# Case Study: A Nanobody on a Threonine-Rich Strand Beside an Acidic Stretch

Some protein surfaces offer a binder few obvious handholds. The site studied here has a strand of mostly small residues, several of them threonines, whose backbone can hydrogen-bond with a partner. On one side lies a cluster of aspartates, which calls for positive charge. On the other, a loop carries a methionine and a histidine. A binder must satisfy the backbone, cover the small side chains and answer the negative charge, all at once.

The target is a DUF2470 domain-containing protein from Euzebya, and the binder is a nanobody. Every structure here is modelled, and the binding effects, however plausible, are predictions rather than measurements. Residues are numbered sequentially along each chain.

Target sequence: MGDGRAPAGTLPPMSDYQRAVDHMNADHADALVDIVRHVTGMHVTGVTITSMDDRGFDVEIVDDDTTGTARIPFPDGPIDPSAVRQVMVDMTRRARDEA

Starting nanobody: EVQLVESGGGLVQPGGSLRLSCAASGRTDSIPNMAWFRQAPGQEREFVAGIDVEYGMYLYADSVRGRFTNSRDNSKNTLYLQMNSLRAEDTAVYYCAAGETRSNKRLFSASQFSYWGQGTLVTVSS

The predicted pose of the binder on its target:
């Protein structure tokens, strides 16, 4: 048995939460704005995810000459990394349908 | 009904520090949003810093980011504003505000707050 390294044959992992963070920030900035506006009721103009875990995600937010941070919970409690994509899609759809 | 009382204002030299406090009393059990605004003579009130405890929000106007730190002691319903590296343009009456988050308008606009303190004067002068 080695020194605690991952078994041979596995890809070097990037956390599935971190992969989701990178993807949402790179490709879905407008969806993040819609989600944060819907969840918080506040008019933000820019959103970047800074971290994510099984219960939600932290964001940096921007509105004109104001900058800050917030924590956005997943609506139905903890999720595993494989569920993140569908949960984010559902949150985006809800935000846009209920806007 | 909520009452807000600000304290900690005073005269300070440029580069100095002050810590403002805002004590909330009354029906405070459902107030997720508290904020500091300021008003210089001849100007409208402008947002300085805000906290929403429901979403762990901490927001700052760009003019004070990095110099001011907003915090809230929920057990005492007290909002604090630590102001460092003060400048002459920070001279203003500072108002504490409290209310519910109800609008998808601008973040922490003055119109979204139902309760206001009487203000505390901060003067930054040589």
């Amino acid at each position: 048995m080695g020194d605690g390294r991952a078994p041979a044959g596995t890809l070097p992992p990037m956390s599935d939460y971190q992969r989701a963070v990178d993807h949402m920030n790179a490709d879905h900035a407008d969806a993040l704005v819609d989600i944060v506006r819907h969840v918080t009721g506040m008019h933000v103009t820019g959103v970047t995810i800074t971290s994510m875990d099984d219960r939600g995600f932290d964001v940096e937010i921007v509105d004109d000459d104001t900058t800050g941070t917030a924590r956005i919970p997943f609506p139905d409690g903890p999720i595993d990394p494989s569920a993140v994509r569908q949960v984010m899609v559902d949150m985006t759809r809800r935000a846009r349908d209920e806007a | 009904e909520v009452q807000l009382v600000e304290s900690g204002g005073g005269l300070v030299q440029p580069g100095g520090s002050l810590r403002l406090s805002c004590a909330a009393s009354g029906r405070t059990d459902s107030i997720p949003n508290m904020a500091w605004f300021r008003q210089a003579p001849g100007q409208e009130r402008e947002f300085v810093a805000g906290i929403d405890v429901e979403y762990g929000m901490y927001l700052y106007a760009d003019s004070v980011r990095g110099r001011f730190t907003n915090s809230r002691d929920n057990s005492k319903n007290t909002l604090y504003l630590q102001m460092n590296s003060l400048r002459a343009e920070d001279t203003a009456v500072y108002y504490c505000a409290a209310g519910e988050t109800r609008s998808n308008k601008r973040l922490f606009s003055a119109s979204q707050f139902s309760y206001w303190g009487q203000g505390t004067l901060v003067t930054v002068s040589s």

In the starting model, the binder's second CDR and the framework just after it run along the target strand. Tyr55, Tyr58, Tyr60 and Asp62 form backbone-to-backbone hydrogen bonds with target Arg71, Thr69, Thr67 and Asp65 respectively. Met57 and Leu59 cover small and greasy target side chains, while Leu107 and Phe108 of the third CDR rest against target Met42. Each candidate below is compared with the incumbent, the best design so far.

## 1. T101S

The first mutation is in the third CDR, where Thr101 has no lasting contact with the target. Serine keeps the hydroxyl and drops a methyl group.

Predicted binding is unchanged, and the incumbent stays as it was. Ser101 makes no lasting contact either, so a small change in a side chain that does not engage the target probably has little to act on.

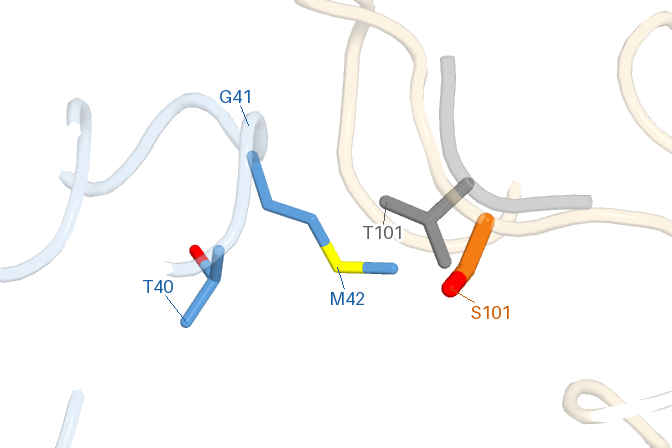
T101S near target residues Thr40, Gly41 and Met42, with the old side chain in gray, the new one in orange and the target in blue. Only one of the repeated predictions is pictured each time, with dashes for its possible hydrogen bonds; the text counts only contacts that most of the models share.

## 2. Y55F, Y58I

Both mutations fall in the second CDR. Tyr55 lies against target Val39, Thr40 and Pro73, its side chain hydrogen-bonds to the backbone of Val39, and its own backbone pairs with Arg71. Tyr58 contributes only a backbone hydrogen bond with Thr69.

This candidate is predicted to be advantageous and becomes the incumbent, carrying Phe55 and Ile58. Phe55 keeps every contact of the old tyrosine except the side-chain hydrogen bond, and Ile58 keeps the backbone pairing. Met57 also gains contact with target Ile61. Perhaps the less polar pair suits this surface better, but the two mutations cannot be separated here.

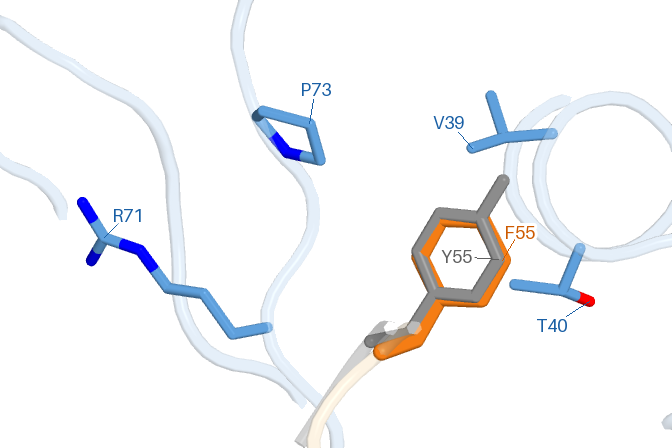
Y55F beside target residues Val39, Thr40, Arg71 and Pro73.

## 3. A110P

Ala110 sits late in the third CDR and has no lasting contact with the target. Proline is bulkier and stiffens the backbone.

The modelled interaction is neither stronger nor weaker, so Ala110 remains. Pro110 does not engage the target either, which fits a position remote from the binding surface.

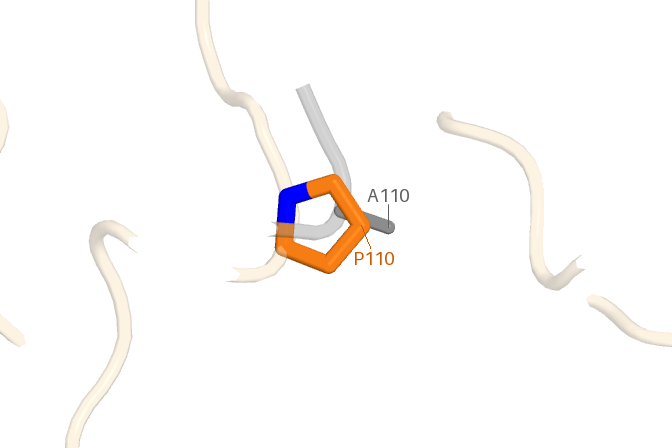
A110P, with no target residue close enough to be drawn.

## 4. K105V, R106A

Two neighbouring basic residues of the third CDR are replaced by small, uncharged ones. In the incumbent, Lys105 pairs backbone to backbone with target His43, and Arg106 lies against Asp64 and forms a salt bridge with it.

Predicted binding is reduced, and both basic residues stay in the incumbent. Neither Val105 nor Ala106 holds a lasting contact, and Leu107 loses its backbone hydrogen bond to Asp63, although Leu59 now reaches Met42. Removing positive charge beside a cluster of aspartates is a likely cause, but the pair does not show which residue matters more.

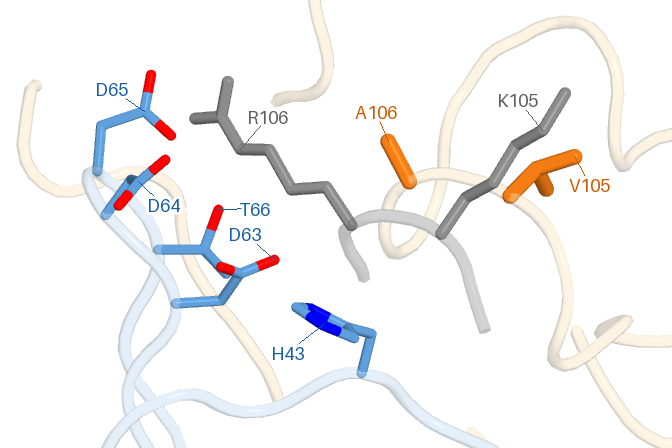
R106A and K105V near target residues His43, Asp63, Asp64, Asp65 and Thr66.

## 5. F55Y, I58T

This candidate puts the original tyrosine back at position 55 and tries threonine at 58. Phe55 covers target Val39, Thr40 and Pro73 and pairs with Arg71 through its backbone; Ile58 pairs with Thr69 in the same way.

The modelled interaction gets weaker, and Phe55 and Ile58 are kept. On paper the candidate gains: Tyr55 recovers its side-chain hydrogen bond to the backbone of Val39, and Thr58 adds a hydrogen bond to Thr69. Yet Met57 loses Ile61, and Leu107 loses its backbone hydrogen bond to Asp63. The added polar contacts may simply not repay what is lost around them.

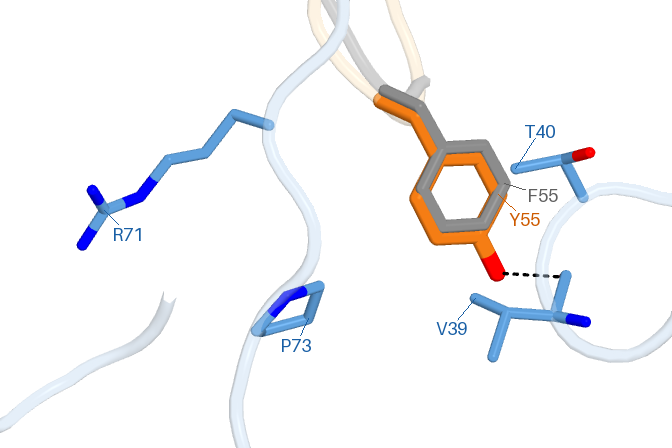
F55Y beside target residues Val39, Thr40, Arg71 and Pro73.

## 6. F55P

Here position 55 changes alone. Phe55 still covers Val39, Thr40 and Pro73 and pairs with Arg71; proline is smaller, not aromatic, and has no backbone NH.

The mutation is predicted to be damaging, and Phe55 stays. Pro55 touches only Val39. Gly56 takes over the backbone pairing with Arg71 and Leu59 reaches Met42, but the Met57 contact with Ile61, the Arg106 salt bridge with Asp64 and the Leu107 hydrogen bond to Asp63 all disappear. The loss of a broad aromatic side chain is the simplest explanation.

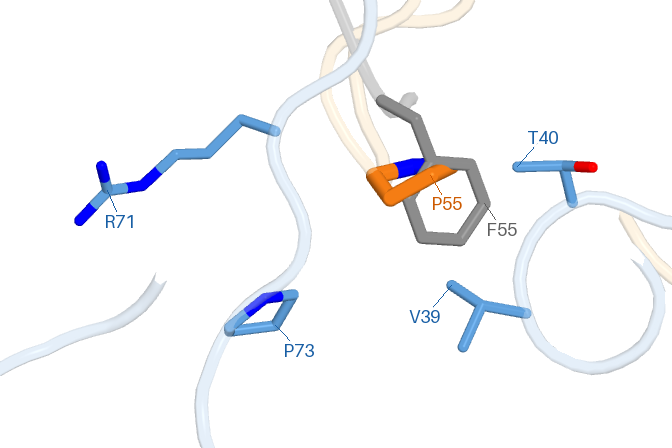
F55P beside target residues Val39, Thr40, Arg71 and Pro73.

## 7. F55Y, K105L

Tyrosine returns at 55, this time with leucine at 105. The residues replaced are Phe55, with the contacts just described, and Lys105, whose backbone pairs with that of target His43.

Once more predicted binding is reduced, and the incumbent is retained. Tyr55 regains its hydrogen bond to the Val39 backbone, but Leu105 has only a marginal brush with Met42 in place of the pairing with His43, and Leu107 again loses Asp63. Swapping a charged side chain for a greasy one near the aspartates may contribute, though the tyrosine could share the blame.

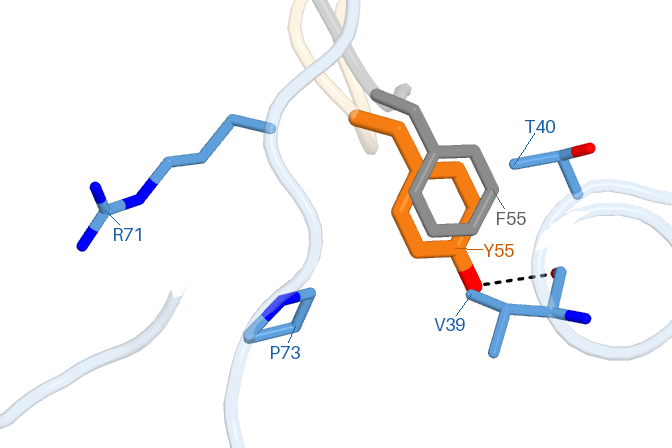
F55Y beside target residues Val39, Thr40, Arg71 and Pro73.

## 8. F55N, G56S

Asparagine replaces Phe55, and serine replaces Gly56, which only grazes target Thr69 and Ala70.

Together the mutations are predicted to be damaging, so Phe55 and Gly56 remain. Asn55 merely grazes Val39 and Arg71, while Ser56 touches what the glycine touched. The Arg106 salt bridge and the Leu107 hydrogen bond are lost as well. A small polar side chain probably cannot cover the area that phenylalanine does, although the serine's share is untested.

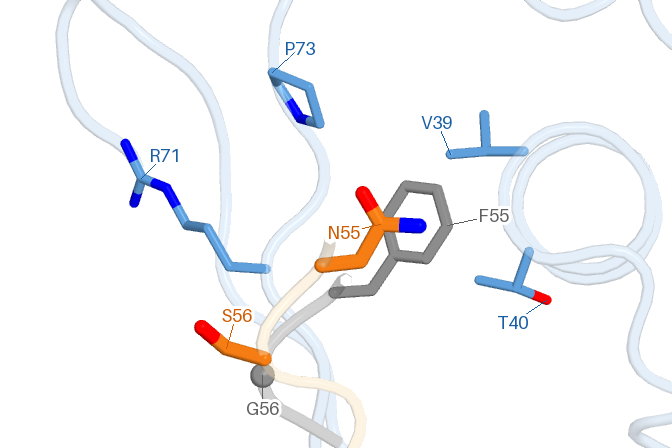
F55N and G56S near target residues Val39, Thr40, Arg71 and Pro73.

## 9. N104G

Asn104, in the third CDR, has slight contact with target Gly41 and His43. Glycine removes its side chain altogether.

Predicted binding is improved, and Gly104 joins the incumbent. The contacts do not explain why. Gly104 only skims Thr40 and Gly41, Leu59 gains Met42, and three contacts vanish: Phe47 with Thr66, Met57 with Ile61, and the Arg106 salt bridge with Asp64. Glycine's small size may let the loop settle differently.

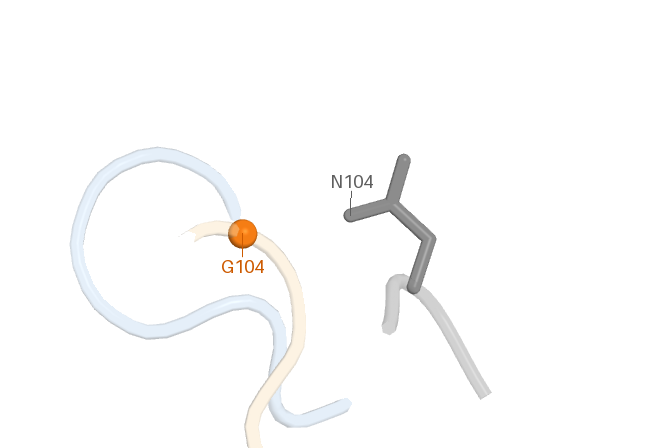
N104G, with the old binder laid onto the new pose and no target residue close enough to be drawn.

## 10. R106N

In the new incumbent, Arg106 pairs with target Thr40 through its backbone and lies against Thr40 and Met42. Asparagine is shorter and uncharged.

The modelled interaction weakens, and Arg106 is kept. Asn106 does no more than skim Asp63, and a new contact between Leu59 and Gly68 does not make up for it. The shorter side chain likely covers too little, and it brings no positive charge to the aspartates.

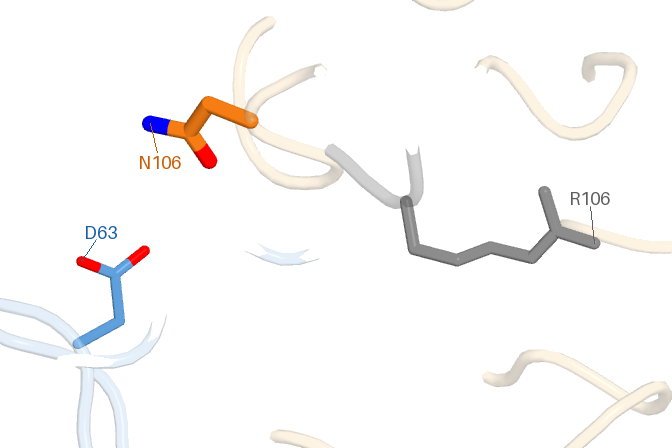
R106N near target residue Asp63, with the old binder laid onto the new pose.

## 11. F108K

Phe108 touched Met42 in the starting model but has no lasting target contact in the incumbent. The mutation exchanges an aromatic side chain for a long, positively charged one.

This candidate is predicted to be advantageous, and Lys108 is carried forward. It forms salt bridges with target Asp63 and Asp65 and lies against Thr66. Phe47 and Asp62 also come to rest on Thr66 and Met57 regains Ile61, while Leu59 leaves Thr66. Opposite charges meeting at the acidic stretch offer a natural reason.

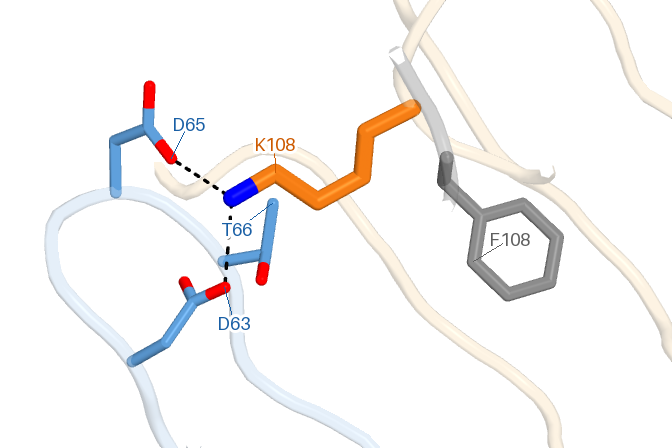
F108K near target residues Asp63, Asp65 and Thr66.

## 12. I58N

Ile58 meets the target only through its backbone hydrogen bond with Thr69. Asparagine swaps a greasy side chain for a polar one.

The mutation is predicted to be tolerated, without gain, so Ile58 stays. Asn58 makes the same backbone bond, which suggests that this side chain's polarity matters little.

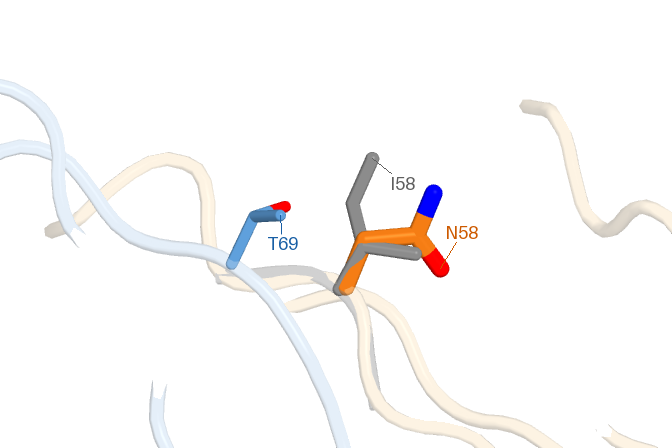
I58N beside target residue Thr69.

## 13. I58F, K108R

Phenylalanine is tried at 58 together with arginine at 108. Ile58 offers its backbone bond to Thr69; Lys108 holds Asp63 and Asp65 in salt bridges and touches Thr66.

The modelled interaction becomes much weaker, and neither mutation is kept. The contacts do not account for so large a drop. Phe58 retains the backbone bond, and Arg108 forms salt bridges with Asp63, Asp64 and Asp65. Arg106 regains Asp64, and Leu59 and Arg65 also gain contacts, whereas Asp62 loses its contact with Thr66 and its hydrogen bond to Thr67. Which mutation does the harm remains open.

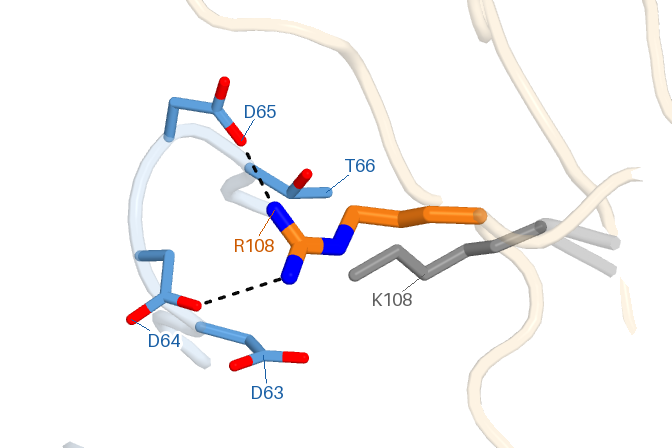
K108R near target residues Asp63, Asp64, Asp65 and Thr66.

## 14. D29S, M57I

Asp29, in the first CDR, has no lasting contact with the target. Met57, in the second, lies against Thr40, Met42, Ile61 and Ala70.

Predicted binding is reduced, and the incumbent keeps both original residues. Ser29 remains without a lasting contact, while Ile57 retains only Met42 and Ala70; Lys105 newly touches Met42. The shorter isoleucine probably reaches less of the greasy patch, though the change at 29 cannot be excluded.

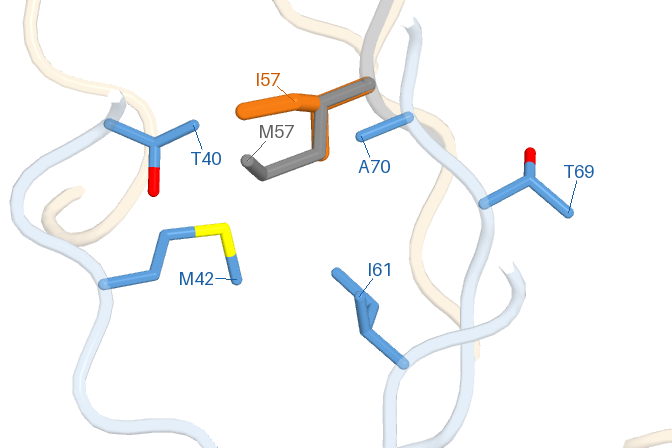
M57I near target residues Thr40, Met42, Ile61, Thr69 and Ala70.

## 15. G56R, L59Y

Gly56 just grazes Thr69 and Ala70, and Leu59 lies against Met42 and Ile61. The candidate places a long basic residue at 56 and an aromatic one at 59.

Predicted binding is improved, and Arg56 and Tyr59 enter the incumbent together. Arg56 rests against target Arg71, and Tyr59 moves to Thr66. Elsewhere, the side chain of Arg102 hydrogen-bonds to the backbone of Val39 and touches Gly41, and Lys105 pairs with His43. Met57 loses Ile61, Asp62 loses Thr66 and Lys108 loses its salt bridge with Asp63. The larger side chains may cover more surface, but the credit cannot be divided between them.

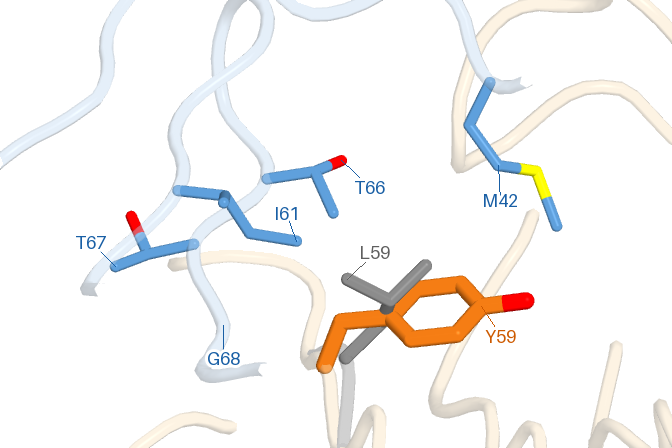
L59Y near target residues Met42, Ile61, Thr66, Thr67 and Gly68.

## 16. K105R

Lys105 pairs backbone to backbone with target His43. Arginine keeps the positive charge on a different side chain.

Predicted binding is unchanged, and Lys105 stays. Arg105 preserves the pairing; Met57 regains Ile61, but Arg102 loses Val39 and Gly41. Retained charge is a reasonable explanation for the even result.

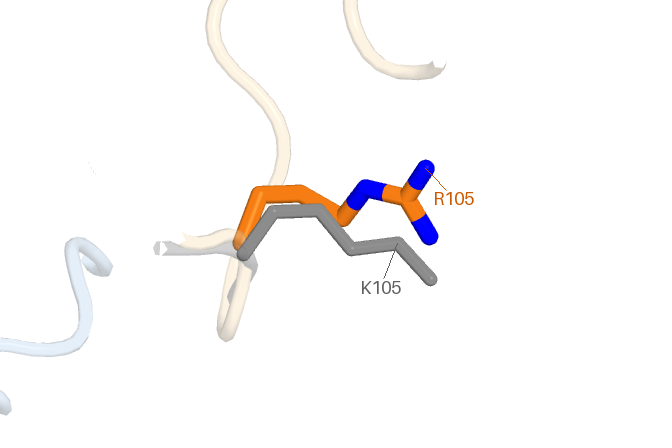
K105R, with no target residue close enough to be drawn.

## 17. L107I

Leu107 reaches into the site, touching Met42, Val44, Ile61, Asp63 and Thr66. Isoleucine is equally greasy but branches closer to the backbone.

The mutation is predicted to be damaging, and Leu107 remains. Ile107 keeps Met42, Asp63 and Thr66 but gives up Val44 and Ile61. It gains a backbone pairing with His43, while Arg102 loses its bond to Val39. The different shape apparently fills the greasy part of the site less well.

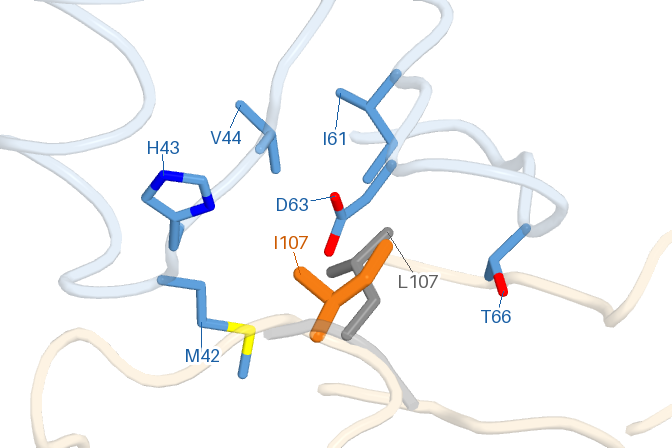
L107I near target residues Met42, His43, Val44, Ile61, Asp63 and Thr66.

## The final design

The overall best is therefore the candidate from section 15, with Y55F, G56R, Y58I, L59Y, N104G and F108K relative to the start. It is predicted to bind far better than the starting nanobody, and the model is confident of its interface.

Final nanobody: EVQLVESGGGLVQPGGSLRLSCAASGRTDSIPNMAWFRQAPGQEREFVAGIDVEFRMIYYADSVRGRFTNSRDNSKNTLYLQMNSLRAEDTAVYYCAAGETRSGKRLKSASQFSYWGQGTLVTVSS

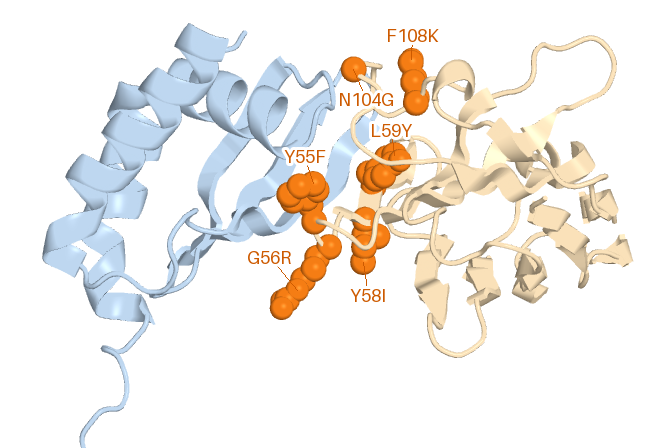
The whole final complex, with the target in pale blue, the binder in pale orange and the side chains that differ from the start as orange spheres.

## What this target wants from a binder

The predictions favor a binder whose second CDR and adjoining framework pair with the target strand, from Arg71 to Asp65, through the backbone. At 55 they favor a broad aromatic side chain: proline alone is damaging, and asparagine fares badly alongside a serine at 56. Phenylalanine looks preferable to tyrosine, but every comparison of the two included a second mutation.

Position 58 works mainly through its backbone. Isoleucine and asparagine are equivalent there, while phenylalanine appears only in a pair that fails badly. Methionine at 57 and leucine at 107 suit the greasy patch around Met42; isoleucine is worse at 107, and probably at 57. Arg56 and Tyr59 are favored as a pair only.

Facing the aspartates, the predictions favor a long basic residue at 106 and lysine at 108. Arginine at 108 should not be assumed equivalent, since its only trial, shared with Phe58, goes badly. At 105, lysine and arginine perform alike, and uncharged replacements appear only in weaker pairs. Glycine is favored at 104, for reasons the contacts leave unclear. The mild changes tried at 101 and 110 make no difference.

What to avoid, then, is trimming the side chains that cover the strand or stripping positive charge from the third CDR. It is also unwise to judge a mutation by its contacts alone: several candidates here gain hydrogen bonds or salt bridges and are still predicted to bind less well.